# A minibinder for ribonuclease H from Hyphomicrobiales

Target sequence: MEGHLQPTPSPSSKLLGEKPQADAFVVYADGSSLQNPGPAGWAVLVIPPHGGPQTFAGSEPWATNNQMELRAAIEALNVLPMDAAGVIRCDSEYVVKGVSDWRSGWERRGWRNSKGQPVANADLWRTLYRLSDDRPGVRFAWVRGHAGDPGNELADMLARAEASKAAARVAPVSLPHTLLCAGEAS

Starting binder sequence: SISDKDRNTLILAFLHYEKYKDKDAFIKTAEKVLENYSGEKAENFRKGVELFRKTGDTKKIFKALKAFLA

Here is the predicted structure of the unmutated complex.
Amino acid sequence: MEGHLQPTPSPSSKLLGEKPQADAFVVYADGSSLQNPGPAGWAVLVIPPHGGPQTFAGSEPWATNNQMELRAAIEALNVLPMDAAGVIRCDSEYVVKGVSDWRSGWERRGWRNSKGQPVANADLWRTLYRLSDDRPGVRFAWVRGHAGDPGNELADMLARAEASKAAARVAPVSLPHTLLCAGEAS
Amino acid sequence: SISDKDRNTLILAFLHYEKYKDKDAFIKTAEKVLENYSGEKAENFRKGVELFRKTGDTKKIFKALKAFLA
Repeated sequence: MEGHLQPTPSPSSKLLGEKPQADAFVVYADGSSLQNPGPAGWAVLVIPPHGGPQTFAGSEPWATNNQMELRAAIEALNVLPMDAAGVIRCDSEYVVKGVSDWRSGWERRGWRNSKGQPVANADLWRTLYRLSDDRPGVRFAWVRGHAGDPGNELADMLARAEASKAAARVAPVSLPHTLLCAGEAS
Repeated sequence: SISDKDRNTLILAFLHYEKYKDKDAFIKTAEKVLENYSGEKAENFRKGVELFRKTGDTKKIFKALKAFLA
């Protein structure tokens, strides 16, 4: 990707690793695809500055890990008000580099990579960028996956639970004695 | 295995504990959820909750929680 060869995280807006401000949201986002691609899930854990934590989660019958990491990041932005201040933590280097490094090059080159081919997942990226631009107080921060950060680990567990539910829905159907019973496919 | 509702309840309780350090609120919530479960996983988590009551050890209760949610 040509854009990822361009330096350009802004020091003041989407910086990774900055400590959250007082009165800030802390959000964990994670996505998982069981066979990559395959049945997949995403999860968002929101810790608001005031009030209690919230969870959001969903699934797709088929997606890649990168698509679900993008989906989780998009859903994390969606649940925050436009005037929110805070940080979205995720363990996807793909998401973090796309936010911090690759955007400018992709936009300058009309969403084509260095080989002149369309950037993968461009529609998801454009959605993420629009939502992020609408929330200038929110930044992304990378966390190392499976390294003991409780929020990231809980988000991962919830995303995998959603992916497993999606897998059960797409599993081969064994027809029972009553062929037309509602719910035999599920 | 744990229901979606109870998984979410425990996740929210632990996140609340991480933010506010209200050990007793987490324990109360965990014990209420556990009323609906039996078996080795549930008994191991009960033991983890009792150790947490005594020690306040966040790492150990999180490890026990992960094992129960898995």

The site on this ribonuclease H combines strand residues (Leu45, Ile47, Gln54, Thr55), a loop including Gly51 and Pro53, and a helix face from Pro150 to Lys165. The 70-residue binder meets it with helices 1 and 4. All structures and binding outcomes here are predicted, not measured.

Each candidate is made from, and compared with, the current lead, initially the starting design. Edits always name binder residues.

## p.Lys19Gly + p.Phe62His

The modelled interaction gets weaker, and no reliable pose emerges. In the lead, Lys19 touches target Ile47 and hydrogen-bonds to the Pro48 backbone, while Phe62 covers target Pro150, Glu153 and Leu154. Glycine removes a side chain and histidine makes a ring more polar; either could be responsible.

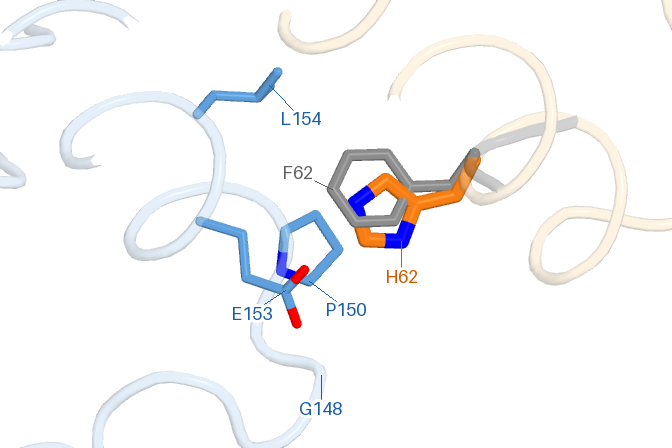
p.Phe62His overlaid on the lead's pose near target Pro150, Glu153 and Leu154, with the old side chain gray, the new one orange and target residues blue. The close-ups each come from a single predicted structure, whose polar contacts are dashed; some don't hold up in repeat predictions, and the text doesn't count them.

## p.Leu69Phe

Computed binding is essentially unchanged, so the lead stays. Phenylalanine rests against target Met157 as leucine does, although binder Ile11 loses target Leu45 and binder Lys66 stops packing against Glu153. The larger nonpolar group seems tolerated without adding anything.

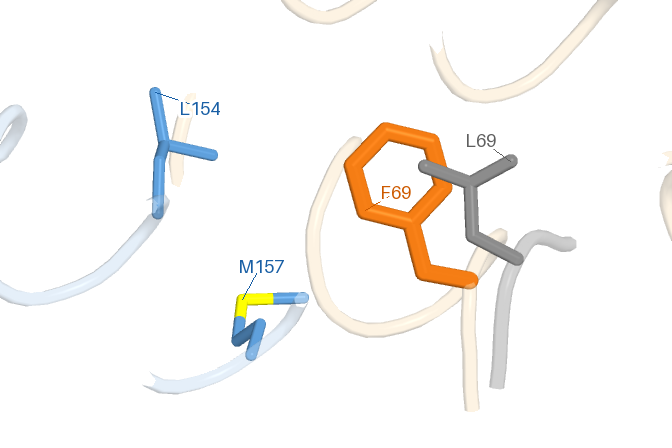
p.Leu69Phe beside target Leu154 and Met157.

## p.Lys66Arg

The calculation shows no real preference, and lysine is retained. Both positive side chains form a salt bridge with target Glu153 and lie against Met157, which plausibly makes them interchangeable.

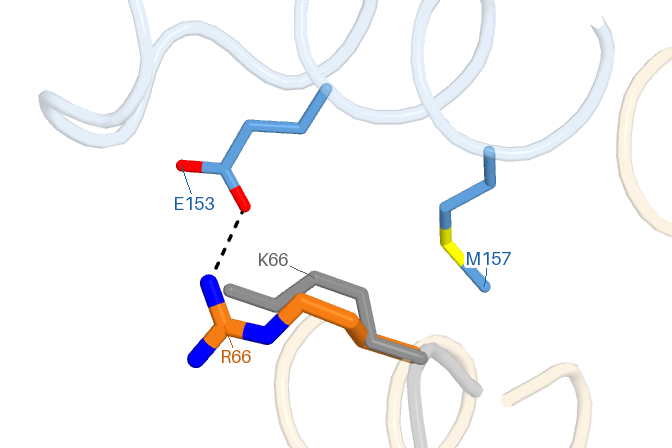
p.Lys66Arg with target Glu153 and Met157.

## p.Phe14Val + p.Glu18Asp

This pair is expected to reduce affinity, and its placement is uncertain. In the lead, Phe14 leans on target Pro150 and Glu18 grazes it. Both replacements are shorter and may fall short of the proline, but their effects cannot be separated.

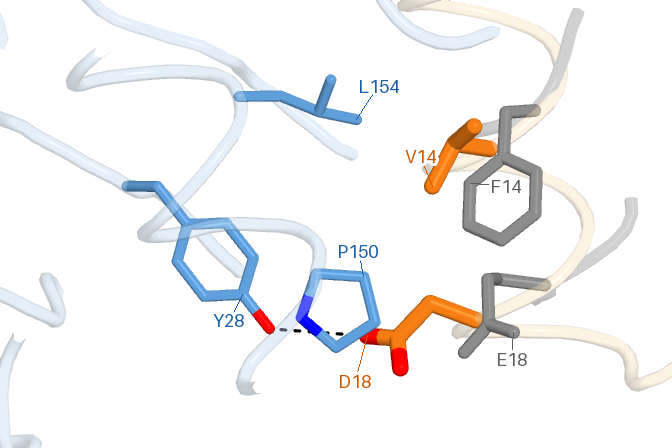
p.Phe14Val + p.Glu18Asp near target Tyr28, Pro150 and Leu154.

## p.Leu15Lys + p.Tyr20Leu

Computed binding goes down, with no dependable pose. Leu15 ordinarily nestles among target Leu45, Pro53 and Leu154, a nonpolar setting ill suited to a charge. Tyr20 hydrogen-bonds to the target's Gly51 backbone, which a leucine side chain cannot do. Either change could account for the loss.

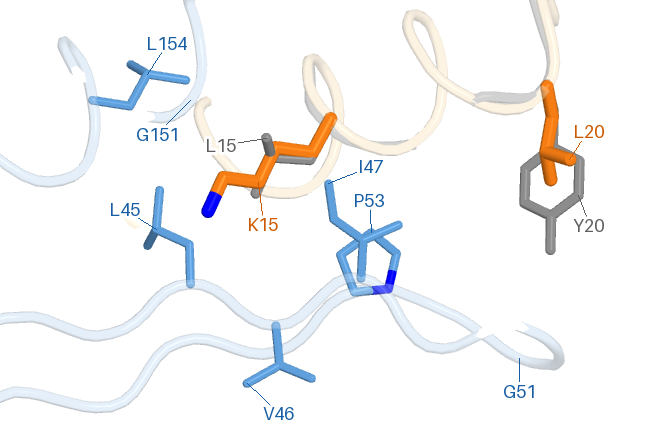
p.Leu15Lys + p.Tyr20Leu overlaid on the lead's pose near target Leu45, Gly51, Pro53 and Leu154.

## p.Leu15Met + p.Phe62Val

The calculation strongly disfavors this candidate and cannot place it with confidence. Leu15 and Phe62 both contact target Leu154 in the lead. Their replacements remain nonpolar, but methionine is more flexible and valine much smaller, suggesting that shape matters at one or both positions.

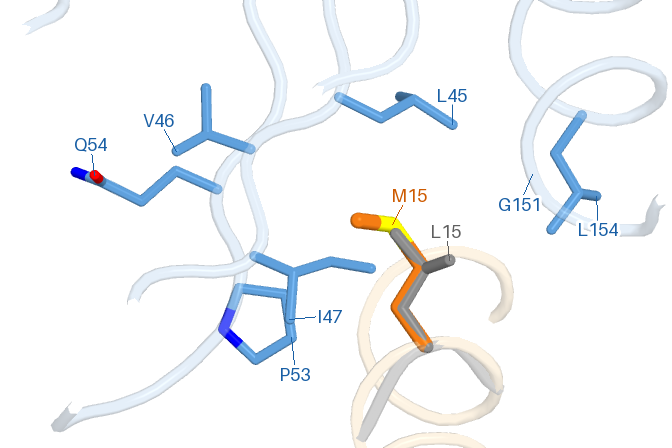
p.Leu15Met overlaid on the lead's pose near target Leu45, Pro53 and Leu154.

## p.Arg7Met

The modelled interaction gets much stronger, and this candidate becomes the current lead. Arg7 only skims target Leu158 and Ala161, whereas Met7 settles against Met157 and Ala161. An uncharged, flexible chain probably suits this nonpolar stretch of helix better than a charged group that prefers water.

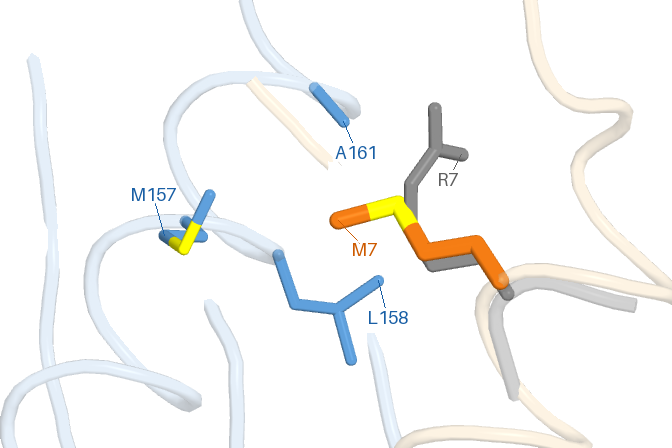
p.Arg7Met against target Met157, Leu158 and Ala161.

## p.Phe62Tyr + p.Lys66Tyr

Computed binding falls sharply, and no trustworthy pose is found. Tyr62 adds a hydroxyl to the ring that covers target Pro150, Glu153 and Leu154, while Tyr66 lacks the charge needed for the Glu153 salt bridge. Crowding, the lost charge or both may be involved.

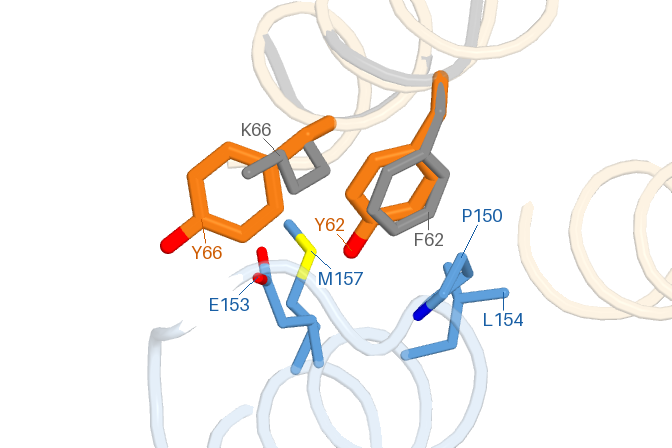
p.Phe62Tyr + p.Lys66Tyr overlaid on the lead's pose near target Pro150, Glu153, Leu154 and Met157.

## p.Phe62Leu

This edit is expected to hurt considerably. Leucine keeps target Pro150 and Leu154 but no longer reaches Glu153. Elsewhere, binder Ile11 gains target Leu158 and binder Phe14 gains Leu154, while binder Met7 loses Met157. As the only edit, it suggests that phenylalanine's broad, flat ring supplies a fit that nonpolar character alone cannot.

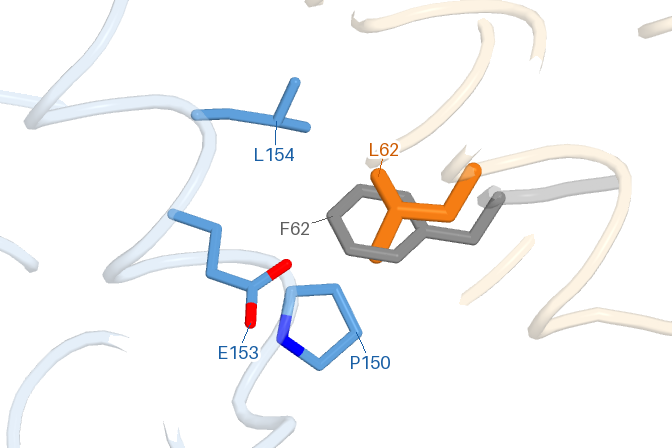
p.Phe62Leu with target Pro150, Glu153 and Leu154.

## p.Lys66Arg + p.Leu69Asp

The modelled interaction gets much weaker, leaving the pose unresolved. Arg66 alone was neutral in the earlier lead, so suspicion falls on Asp69. It replaces a nonpolar partner for target Met157 with a negative charge, near a helix that already carries acidic Glu153 and Asp156.

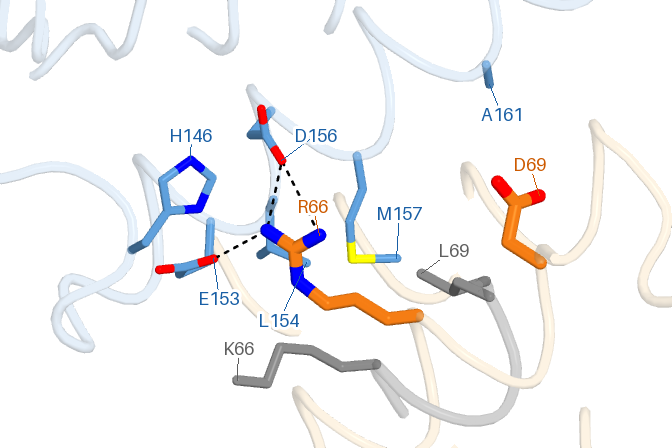
p.Lys66Arg + p.Leu69Asp near target Glu153, Asp156 and Met157.

## p.Leu65Lys

A large drop in affinity is predicted, without a reliable pose. Leu65 only brushes target Leu154, so lost contact explains little. The position may be too sheltered for a polar group, or leucine may support the binder's own fold.

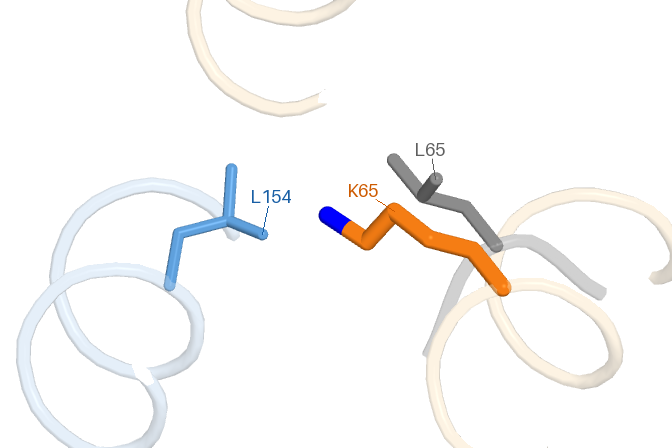
p.Leu65Lys overlaid on the lead's pose beside target Leu154.

## p.Ala70Trp

The calculation strongly disfavors this edit. The terminal alanine hardly meets target Met157, while tryptophan lies against both Leu154 and Met157. However, binder Met7 loses Met157 and Ala161, and binder Lys66 stops packing against Glu153. The bulky ring appears to gain its contacts by displacing more useful ones.

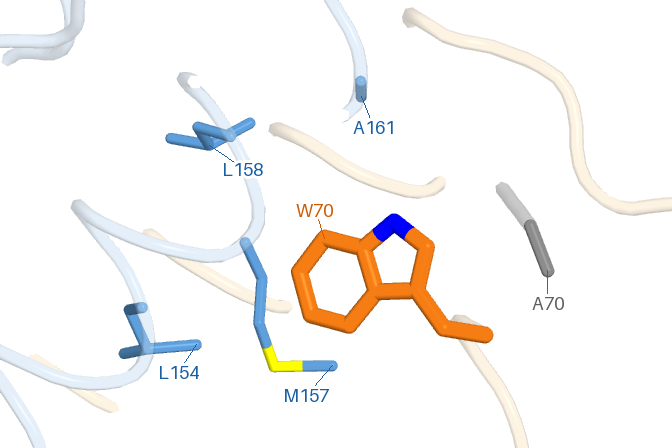
p.Ala70Trp among target Leu154, Met157, Leu158 and Ala161.

## p.Phe14Tyr + p.Leu15Gln

Computed binding goes down steeply, and the binder's position is uncertain. The lead sets Phe14 against target Pro150 and Leu15 against target Leu45 and Pro53. Both edits bring polar groups to these nonpolar contacts, a plausible cost that cannot be assigned to either alone.

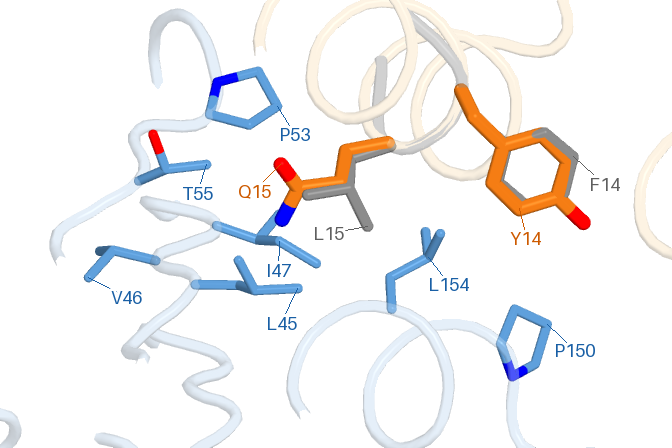
p.Phe14Tyr + p.Leu15Gln overlaid on the lead's pose near target Leu45, Pro53 and Pro150.

## p.Leu65Tyr + p.Leu69Met

Together these are expected to reduce affinity greatly. Tyr65 engages target Leu154 more fully than leucine does, and Met69 keeps Met157. Binder Phe14 and Leu15 gain target Leu154 and Ile47, respectively, but binder Lys66 no longer packs against Glu153 or Met157. The pair may unsettle helix 4 at a cost the new contacts do not repay.

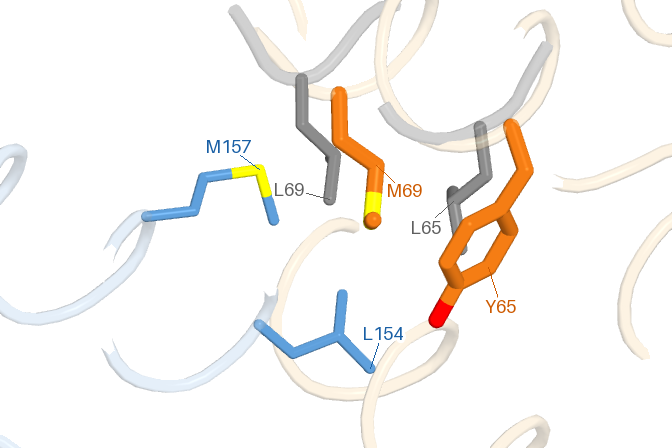
p.Leu65Tyr + p.Leu69Met beside target Leu154 and Met157.

## p.His16Ser + p.Phe26Tyr

The calculation favors this pair, and both edits enter the current lead. Serine touches target Pro53 just as histidine does, and position 26, in helix 2, has no consistent target contact with either ring. The contacts do not explain the gain or reveal which edit supplies it.

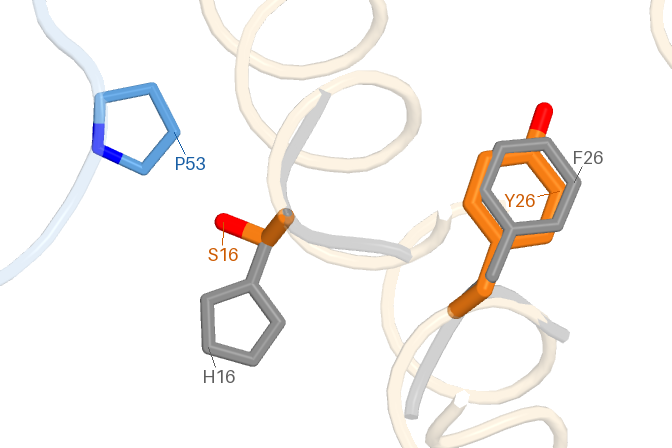
p.His16Ser + p.Phe26Tyr, with target Pro53.

## p.Leu12Ile + p.Phe62Ile

The modelled interaction weakens greatly. Leu12 spans target Pro53, Gln54 and Thr55, but Ile12 keeps only Thr55. Ile62 misses target Glu153, as Leu62 did, and binder Met7 loses target Met157 and Leu158. New contacts from binder Leu15, Lys19 and Leu65 do not compensate. The resemblance to p.Phe62Leu points toward the missing ring, though Ile12 may contribute.

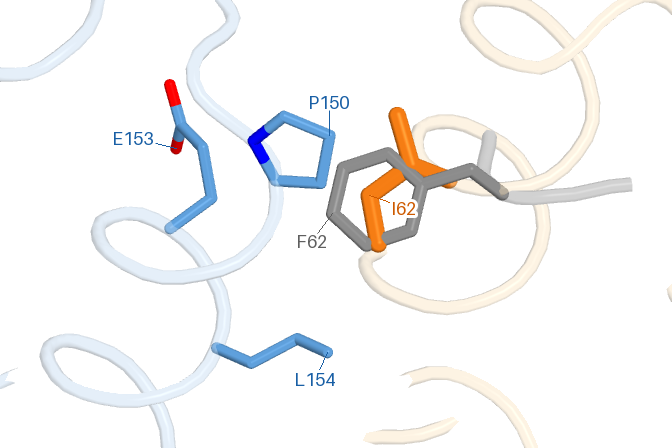
p.Phe62Ile with target Pro150, Glu153 and Leu154.

## p.Asp4Ser + p.Leu12Val

These edits are expected to help, and both are carried forward. Asp4 forms a salt bridge with target Lys165 but lies close to the like charge of Glu162; Ser4 hydrogen-bonds to Lys165 without that repulsion. Val12 retains only target Pro53, while binder Asn8 gains a hydrogen bond to target Thr55 and binder Ile11 now touches it too. Charge relief, closer seating of helix 1 or both could underlie the gain.

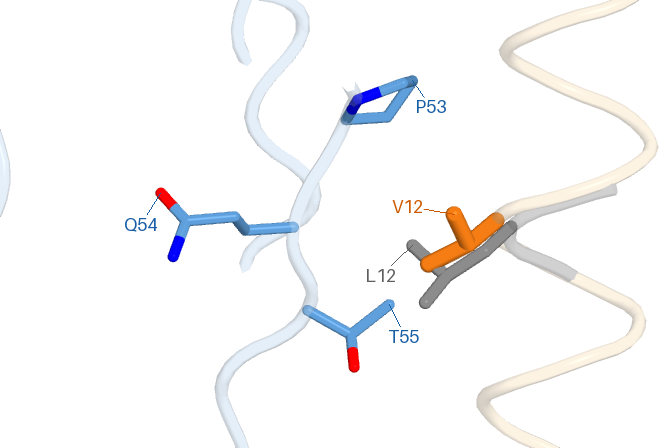
p.Leu12Val near target Pro53, Gln54 and Thr55.

## The final design

The best design carries p.Asp4Ser + p.Arg7Met + p.Leu12Val + p.His16Ser + p.Phe26Tyr. Its predicted binding is much stronger than the starting design's, and its interface is modelled with confidence.

Final binder sequence: SISSKDMNTLIVAFLSYEKYKDKDAYIKTAEKVLENYSGEKAENFRKGVELFRKTGDTKKIFKALKAFLA

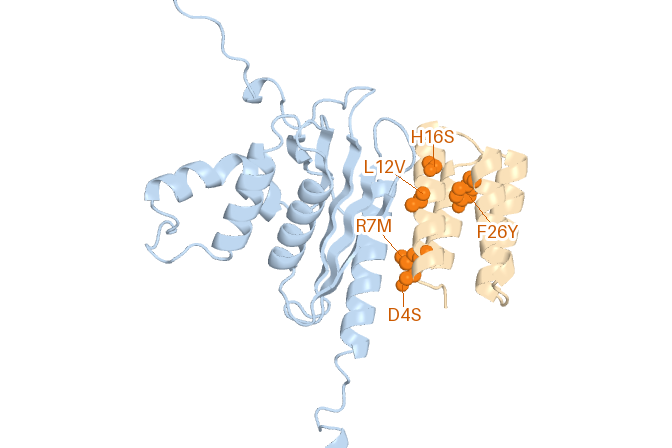
The final complex, with the target pale blue, the binder pale orange and side chains that differ from the start as orange spheres.

## What this target wants from a binder

The predictions favor a nonpolar face on binder helix 1: Met7 against target Met157, Leu158 and Ala161; Ile11 against Leu45, Thr55, Leu154 and Leu158; Phe14 against Pro150; and Leu15 against Leu45 and Pro53. Only methionine's contribution is isolated by a single edit.

On helix 4, they favor phenylalanine at 62, covering target Pro150, Glu153 and Leu154, and lysine or arginine at 66 to pair with Glu153. Leucine suits 65, and leucine or phenylalanine suits 69.

Around this core, the favored design has neutral hydrogen-bonding groups, with binder Ser4, Asn8 and Tyr20 meeting target Lys165, Thr55 and the Gly51 backbone, respectively. The small side chains of binder Val12 and Ser16 suffice beside target Pro53.

The calculations argue against replacing Phe62 with a smaller aliphatic residue, placing lysine at 65 or adding tryptophan at 70. Paired edits also caution against polar groups at 15 and acid at 69. Extra contact is not favored when it costs Met7 or Lys66 their fit against the target helix.